# Mutating a nanobody against a 2Fe-2S ferredoxin

The target is a 2Fe-2S ferredoxin from Cytophagales: MPKITIKNLNNQEVDLYDPNKSVLQHLGEAYIDWMQACGGKGRCTTCAMVVHNGTQYLNVLTAAEEKFKNLGRLNSNQRLACQCVASGDIVISTPEKYQLPHVNYSDN

The starting nanobody, numbered sequentially along the chain, is: QVQLQESGGGLVQSGGSLRLSCAASRNVSDYVWIGWYRQAPGNQRELVASILFRGRIYYVDSVKGRFTISRDIAENTVYLQMNSLNPEDTAVYYCKGLLLIDDDVESYWGKGTQVTVSS

Predicted structure:
């Protein structure tokens, strides 16, 4: 079973059990608080994730991601969790800008 | 332009109550979250309570059961009701909000309101 490892949430792991669901959907169904101001529709950057490992297992950039990358709103090491499906293990973190006030993020 | 403005601070005896208000210049429902923070002299500013976009509420352990955060969309205001106050609650209280603008977010602080709890 492929897994998401969330570095700055104490290396918490989330199972990627459905190849047709986005990374954001898997996070939500595992009760991981993740910002999604537009509701996961690719119309904002707030669901961004830093991808530390496993980029080869993610789909190619979507049109929404290309748009934000061209605007300088999505860094080269970032993907939008709502736009990504993963076919293998990935290691991600929550970007500092999109961290929630009540969540205790780790330094690792 | 002021985005968030606190009021309601003051001097109160131990065991007393105060209600703080955080008035927003933009619709309070446009904030991904709004939170109350406090800073005592010599300390870092720390989260006290927050209310998220869909109304989910969080409190730090030291204020649970004594403080209540609420949101009034019609008055465009977030409140912090503080009951059973003790001298350790003495601090400047700040409102902070994360506002959704177009397709990204920006954070704003209020200027703070002093709360002093006497023994």
């Amino acid at each position: 079973m492929p897994k998401i490892t969330i570095k700055n949430l104490n290396n918490q792991e989330v199972d990627l059990y459905d190849p047709n669901k986005s990374v954001l959907q898997h996070l939500g169904e595992a009760y991981i608080d993740w910002m999604q101001a537009c509701g996961g529709k690719g119309r904002c950057t707030t669901c961004a994730m830093v991808v530390h490992n496993g980029t080869q297992y993610l789909n190619v950039l979507t049109a929404a991601e290309e748009k934000f990358k061209n605007l300088g709103r999505l860094n080269s090491n970032q993907r939008l969790a709502c736009q990504c499906v993963a076919s293998g293990d990935i290691v991600i973190s929550t970007p500092e800008k999109y961290q929630l006030p009540h969540v205790n993020y780790s330094d690792n | 332009q002021v985005q968030l403005q606190e009021s309601g601070g003051g001097l109160v005896q131990s065991g007393g109550s105060l209600r703080l208000s955080c008035a927003a210049s933009r619709n309070v429902s446009d904030y991904v979250w709004i939170g109350w923070y406090r800073q005592a002299p010599g300390n870092q500013r720390e989260l006290v309570a927050s209310i998220l976009f869909r109304g989910r509420i969080y409190y730090v352990d030291s204020v649970k059961g004594r403080f209540t955060i609420s949101r009034d969309i019609a008055e465009n205001t977030v409140y912090l009701q503080m009951n059973s106050l003790n001298p350790e609650d003495t601090a400047v209280y700040y409102c902070k909000g994360l506002l959704l603008i177009d397709d990204d977010v920006e954070s704003y602080w209020g200027k703070g309101t002093q709360v002093t709890v006497s023994s």

All structures and effects here come from computation, not from experiment.

1. What do V32→I, Y58→R and L98→V do to affinity for the target? They lower it, the prediction says. In CDR2, R58 keeps tyrosine's contact with target H102 and adds a salt bridge to D33, while I32 in CDR1 reaches target A37. But V98 in CDR3 leaves target M35, and the pose shifts, pulling binder D103 off target C44 and F68. Those losses may outweigh the gains.

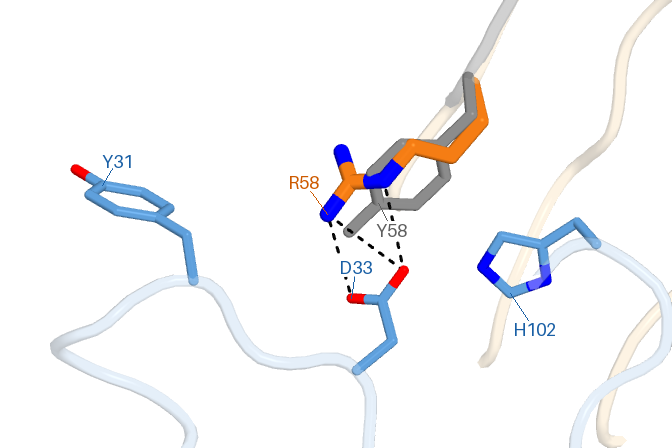
Y58→R near target Y31, D33 and H102, with the old binder laid onto the new pose, the old side chain gray, the new one orange and target residues blue. Here and below, any dashes link polar atoms that lie close in one sampled model; some don't hold up in repeat predictions, and the text doesn't count them.

2. True or false: with S50→T, Y58→L and L98→V, the binder holds the target less well than the parent sequence? False; predicted binding is about the same. Leucine takes over tyrosine's packing on target H102, so a ring seems optional there. T50, like serine, only grazes the target, and V98 gives up target M35.

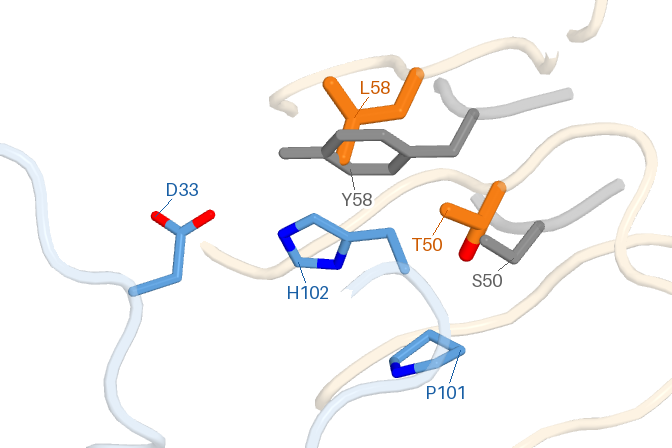
Y58→L and S50→T near target D33, P101 and H102.

3. After V32→I and V105→P, how well does the nanobody bind? Probably about as well as before. I32 adds target A37 to its M35 contact. In CDR3, P105 keeps target Y98 and trades T46 for M35 and K97. The pose shifts, and the parent sequence stays.

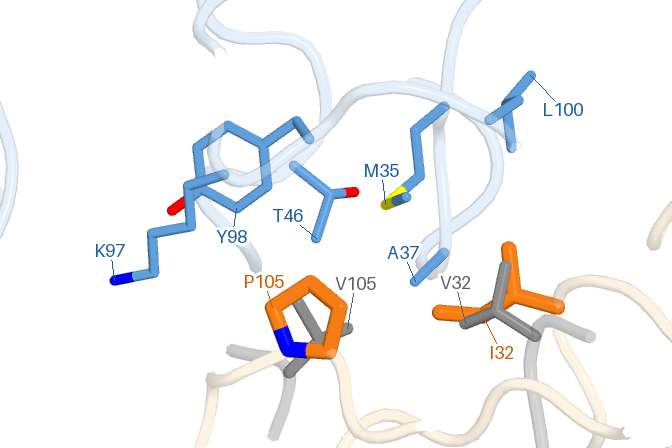
V105→P and V32→I near target M35, A37, T46, K97 and Y98.

4. Could V32→P, D103→R and V105→K cost the binder some grip? Yes, the predicted grip loosens. P32 keeps target M35, but R103 loses aspartate's salt bridge to target R73, its backbone hydrogen bond to T45 and its packing on C44 and F68. K105 leaves target T46 and Y98. Both new positive side chains sit by target R73 or K97, so repulsion may contribute.

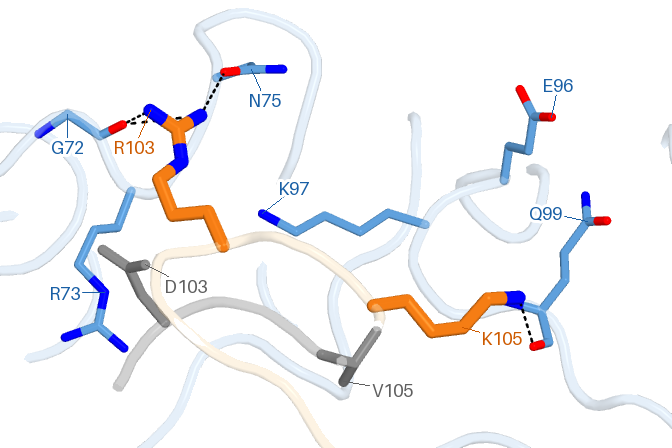
D103→R and V105→K near target R73, E96, K97 and Q99, with the old binder laid onto the new pose.

5. Consider W33→F, Y58→D and D104→E: do they raise, lower or preserve binding? They roughly preserve it in the model. F33 keeps target P101 and D58 keeps H102. Binder D104 hydrogen-bonds to target T45 and Y98 and forms salt bridges with R73 and K97, whereas the longer glutamate makes no lasting contact. The contacts don't explain why this costs so little.

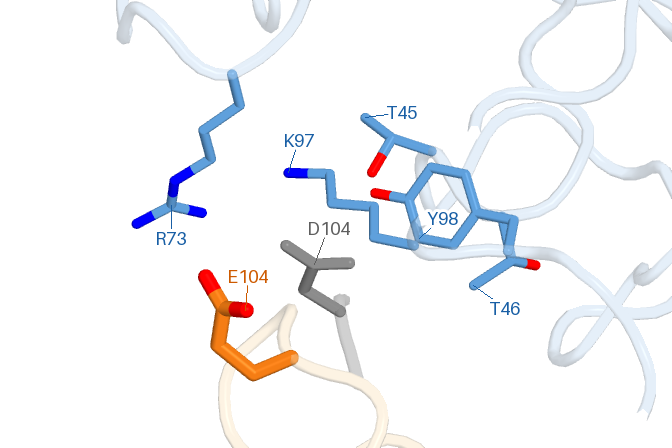
D104→E near target T45, R73, K97 and Y98.

6. What do L52→R and D104→G do to affinity? The computed affinity falls. In CDR2, R52 keeps target H102 and gains a salt bridge to D33. Glycine has no side chain to supply D104's polar bonds, and the pose shifts. Either mutation could be responsible.

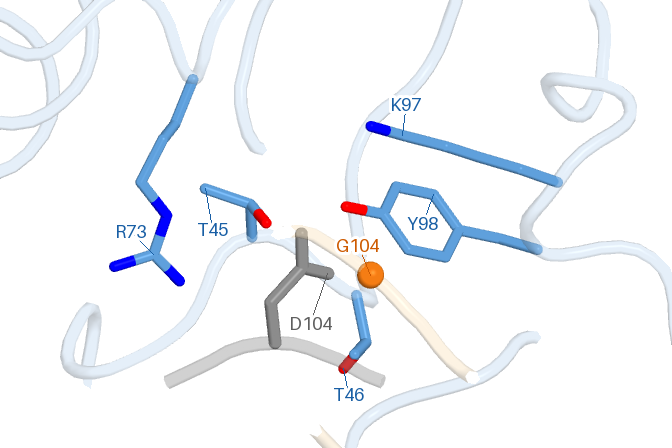
D104→G near target T45, R73, K97 and Y98.

7. True or false: V32→F, W33→F and L52→N leave the binder weaker than the parent sequence? True, it is predicted to be far weaker, with no reliable pose. The original residues rest on target M35, P101 and H102 respectively. Since F33 is tolerated in candidate 5, suspicion falls on the bulky F32 or the polar N52.

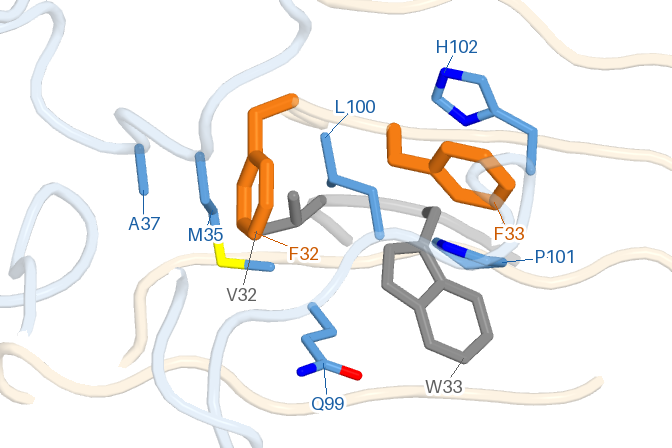
W33→F and V32→F near target M35, A37, P101 and H102.

8. After W33→Q, R56→N and Y58→S, how well does it bind? Probably much as before. Q33 still packs on target P101 and adds a hydrogen bond to H102, which S58 also touches. In CDR2, N56 replaces the salt bridge to target D33 with a hydrogen bond. The pose shifts, but these smaller polar residues keep the same partners.

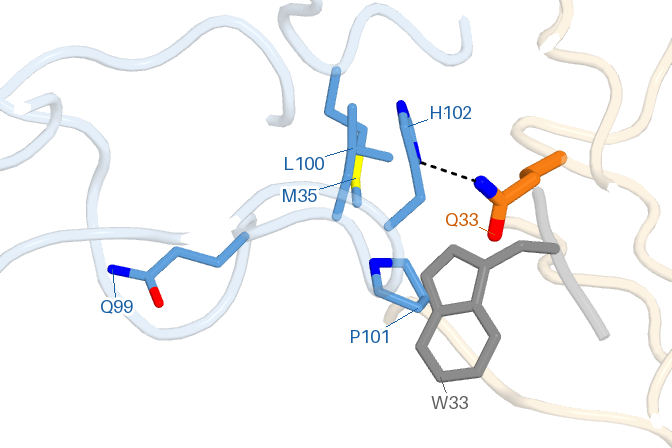
W33→Q near target M35, L100, P101 and H102.

9. Could Y58→F, L98→N and V105→A weaken the binder's hold? No, the predicted hold tightens, and this candidate becomes the parent sequence. F58 still packs on target H102, while N98 and A105 only brush the target. Binder D103 loses its salt bridge to target R73 but gains R43, D102 makes a backbone hydrogen bond with R73, and S50 settles on P101. Less hydrophobic bulk may let CDR3 seat better, though no mutation is tested alone.

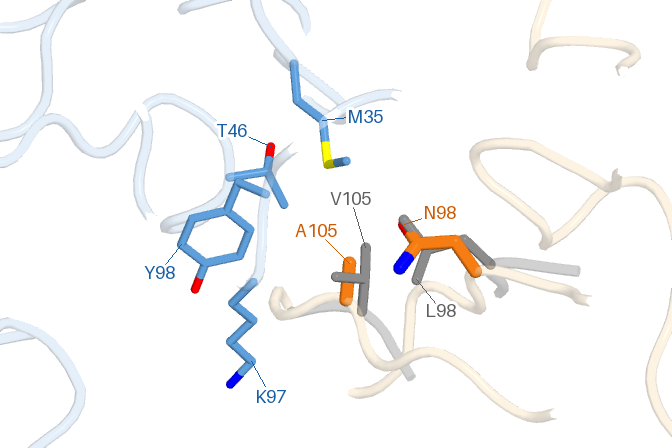
V105→A and L98→N near target M35, T46, K97 and Y98.

10. Take L52→I and D104→K: does binding rise, fall or hold? It is predicted to fall. I52 keeps target H102 and adds P101. K104 loses aspartate's hydrogen bonds and salt bridges and brings a positive charge toward target R73, a plausible cause.

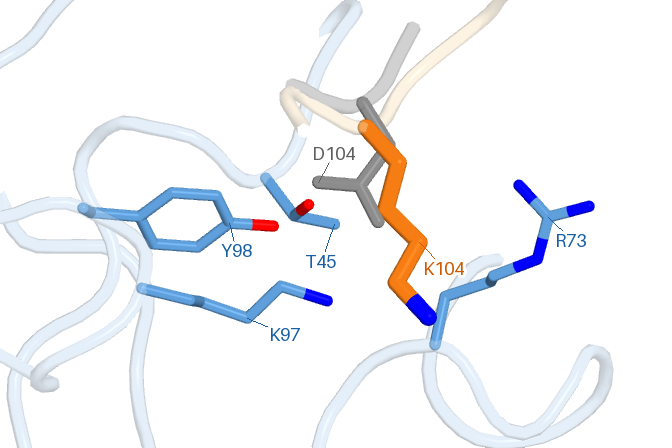
D104→K near target T45, R73, K97 and Y98.

11. What do the CDR3 mutations L100→V and D104→L do to affinity? They lower it sharply in the model. The shorter V100 hardly reaches target A37, where leucine packs. L104 rests on target R73 but cannot make aspartate's polar bonds, and binder D103 loses target R43 and C44. Loosening at several points along the loop may explain the size of the drop.

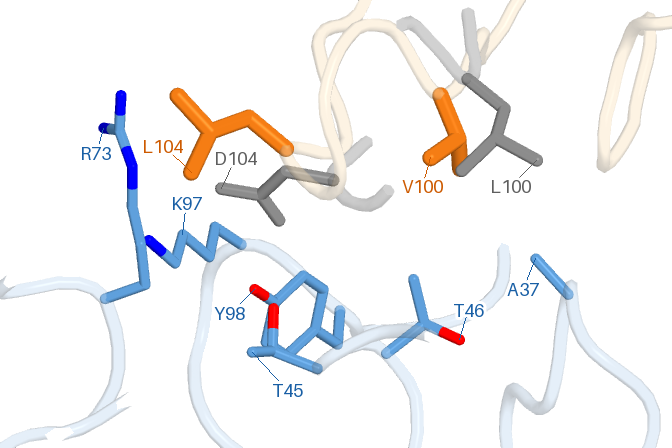
D104→L and L100→V near target A37, T45, R73, K97 and Y98.

12. True or false: with S50→R and L52→Y in CDR2, the binder falls short of the parent sequence? True, by a wide predicted margin, and no dependable pose emerges. S50 and L52 lie against target P101 and H102, where larger side chains may not fit.

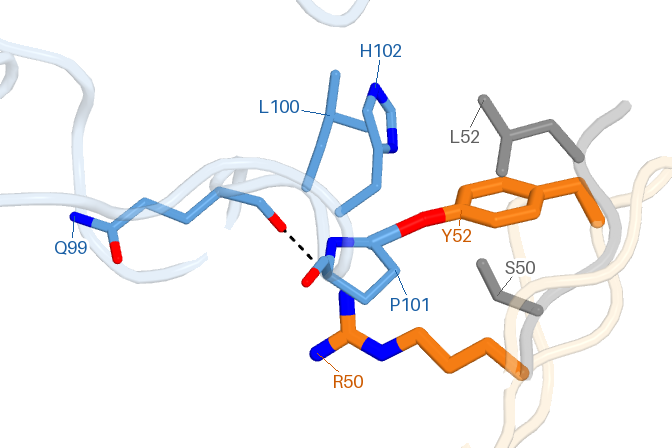
L52→Y and S50→R near target L100, P101 and H102.

13. After R56→I, F58→S and A105→K, how well does it bind? Probably far less well, as the model cannot place it with confidence. Isoleucine cannot replace R56's salt bridge to target D33, and lysine puts a positive charge near target K97. Serine at 58 is tolerated in candidate 8, making it the less likely cause.

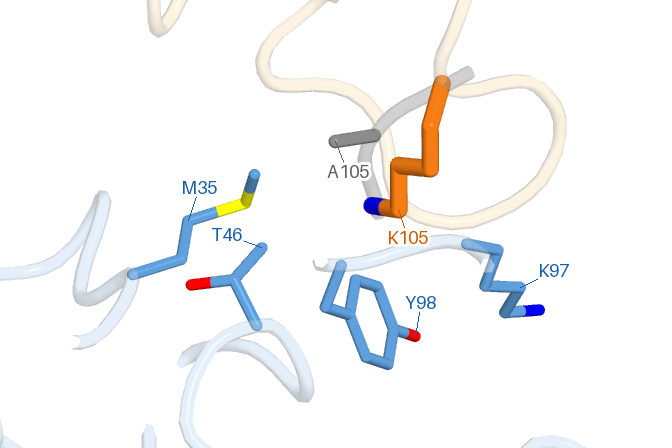
A105→K near target M35, T46, K97 and Y98.

14. Could R56→Q and N98→Y loosen the grip? Yes, the modelled grip loosens. Q56 lets go of target D33. The binder's new Y98 packs on target K97 and hydrogen-bonds to its backbone, but the pose shifts, taking binder L52 off target H102 and binder L100 off A37. The new bond apparently does not make up for this.

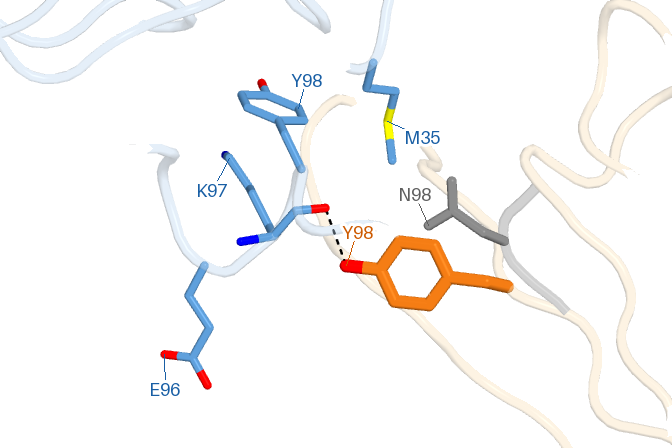
Binder N98→Y near target M35, E96, K97 and Y98.

15. Consider R56→K, D102→N and D104→Y: is binding raised, lowered or preserved? It is about preserved in the prediction, and the parent sequence stays. K56 keeps the salt bridge to target D33. N102 loses target R73, and Y104 retains only packing on it. Binder D103 regains its salt bridge to R73, which may compensate.

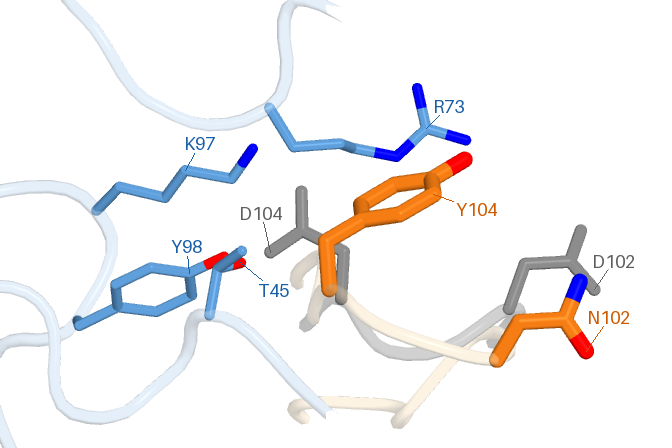
D104→Y and D102→N near target T45, R73, K97 and Y98.

16. What do L100→M and A105→P do to affinity? They are expected to lower it. M100 moves from target A37 to T46. P105 packs more closely than alanine on target T46, K97 and Y98, yet binder D103 loses target R43 and C44. Proline is tolerated in candidate 3, which points tentatively to methionine, although the parent sequence differs.

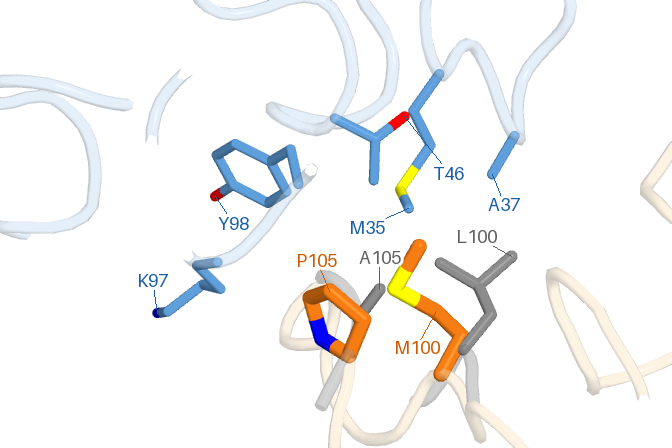
A105→P and L100→M near target A37, T46, K97 and Y98.

17. True or false: with R54→D and D103→T, the binder is weaker than the parent sequence? False; it is predicted to bind better, and both mutations are kept. T103 gives up target R43 and C44 but retains F68 and the backbone hydrogen bonds with T45 and R73, and its hydroxyl adds a hydrogen bond to R73. Neither residue at 54 in CDR2 holds a target contact, so threonine is the likelier cause, though a longer-range charge effect is possible.

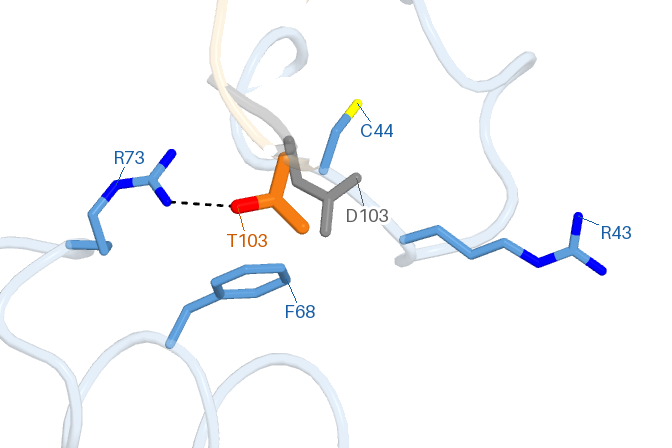
D103→T near target R43, C44, F68 and R73.

Candidate 17 is the best design overall, carrying R54→D, Y58→F, L98→N, D103→T and V105→A. It has a confidently modelled interface and is predicted to bind far better than the start.

Its sequence is: QVQLQESGGGLVQSGGSLRLSCAASRNVSDYVWIGWYRQAPGNQRELVASILFDGRIFYVDSVKGRFTISRDIAENTVYLQMNSLNPEDTAVYYCKGNLLIDTDAESYWGKGTQVTVSS

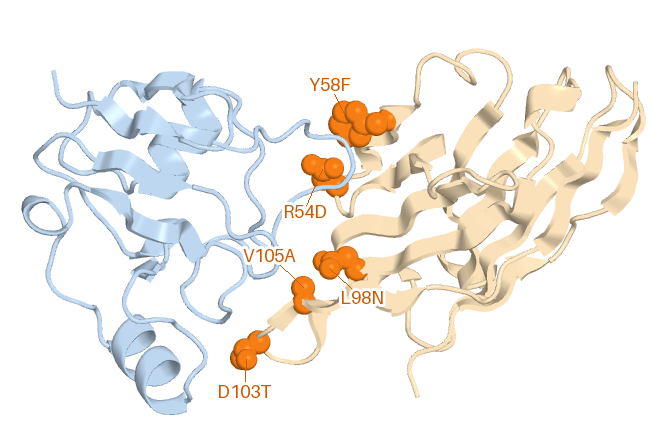
The final complex, with the target pale blue, the binder pale orange and the side chains that differ from the start as orange spheres.

What does this target want? Around its R73 and K97, the predictions favor a polar or acidic CDR3. Binder T103 bonds with target T45 and R73 and packs on F68, D104 links T45, R73, K97 and Y98, and E106 pairs with K97. Aspartate makes the fullest contacts at 104, although candidates with glutamate or tyrosine hold level.

Elsewhere, the predictions favor modest hydrophobic side chains: binder V32 on target M35, L100 on A37 and L52 on H102. Binder W33 and framework L47 cover target P101, and F58 meets H102, with 33 and 58 accepting varied replacements. Position 56 seems to need a side chain that bonds with target D33, as arginine, lysine and asparagine do. The best design has small residues at 98 and 105.

Since mutations always come in groups, the warnings are inferences. The predictions disfavor positive charge at binder positions 103 to 105, bulky residues at 32 or 50, replacing L52 or L100, and losing the bond from 56 to target D33.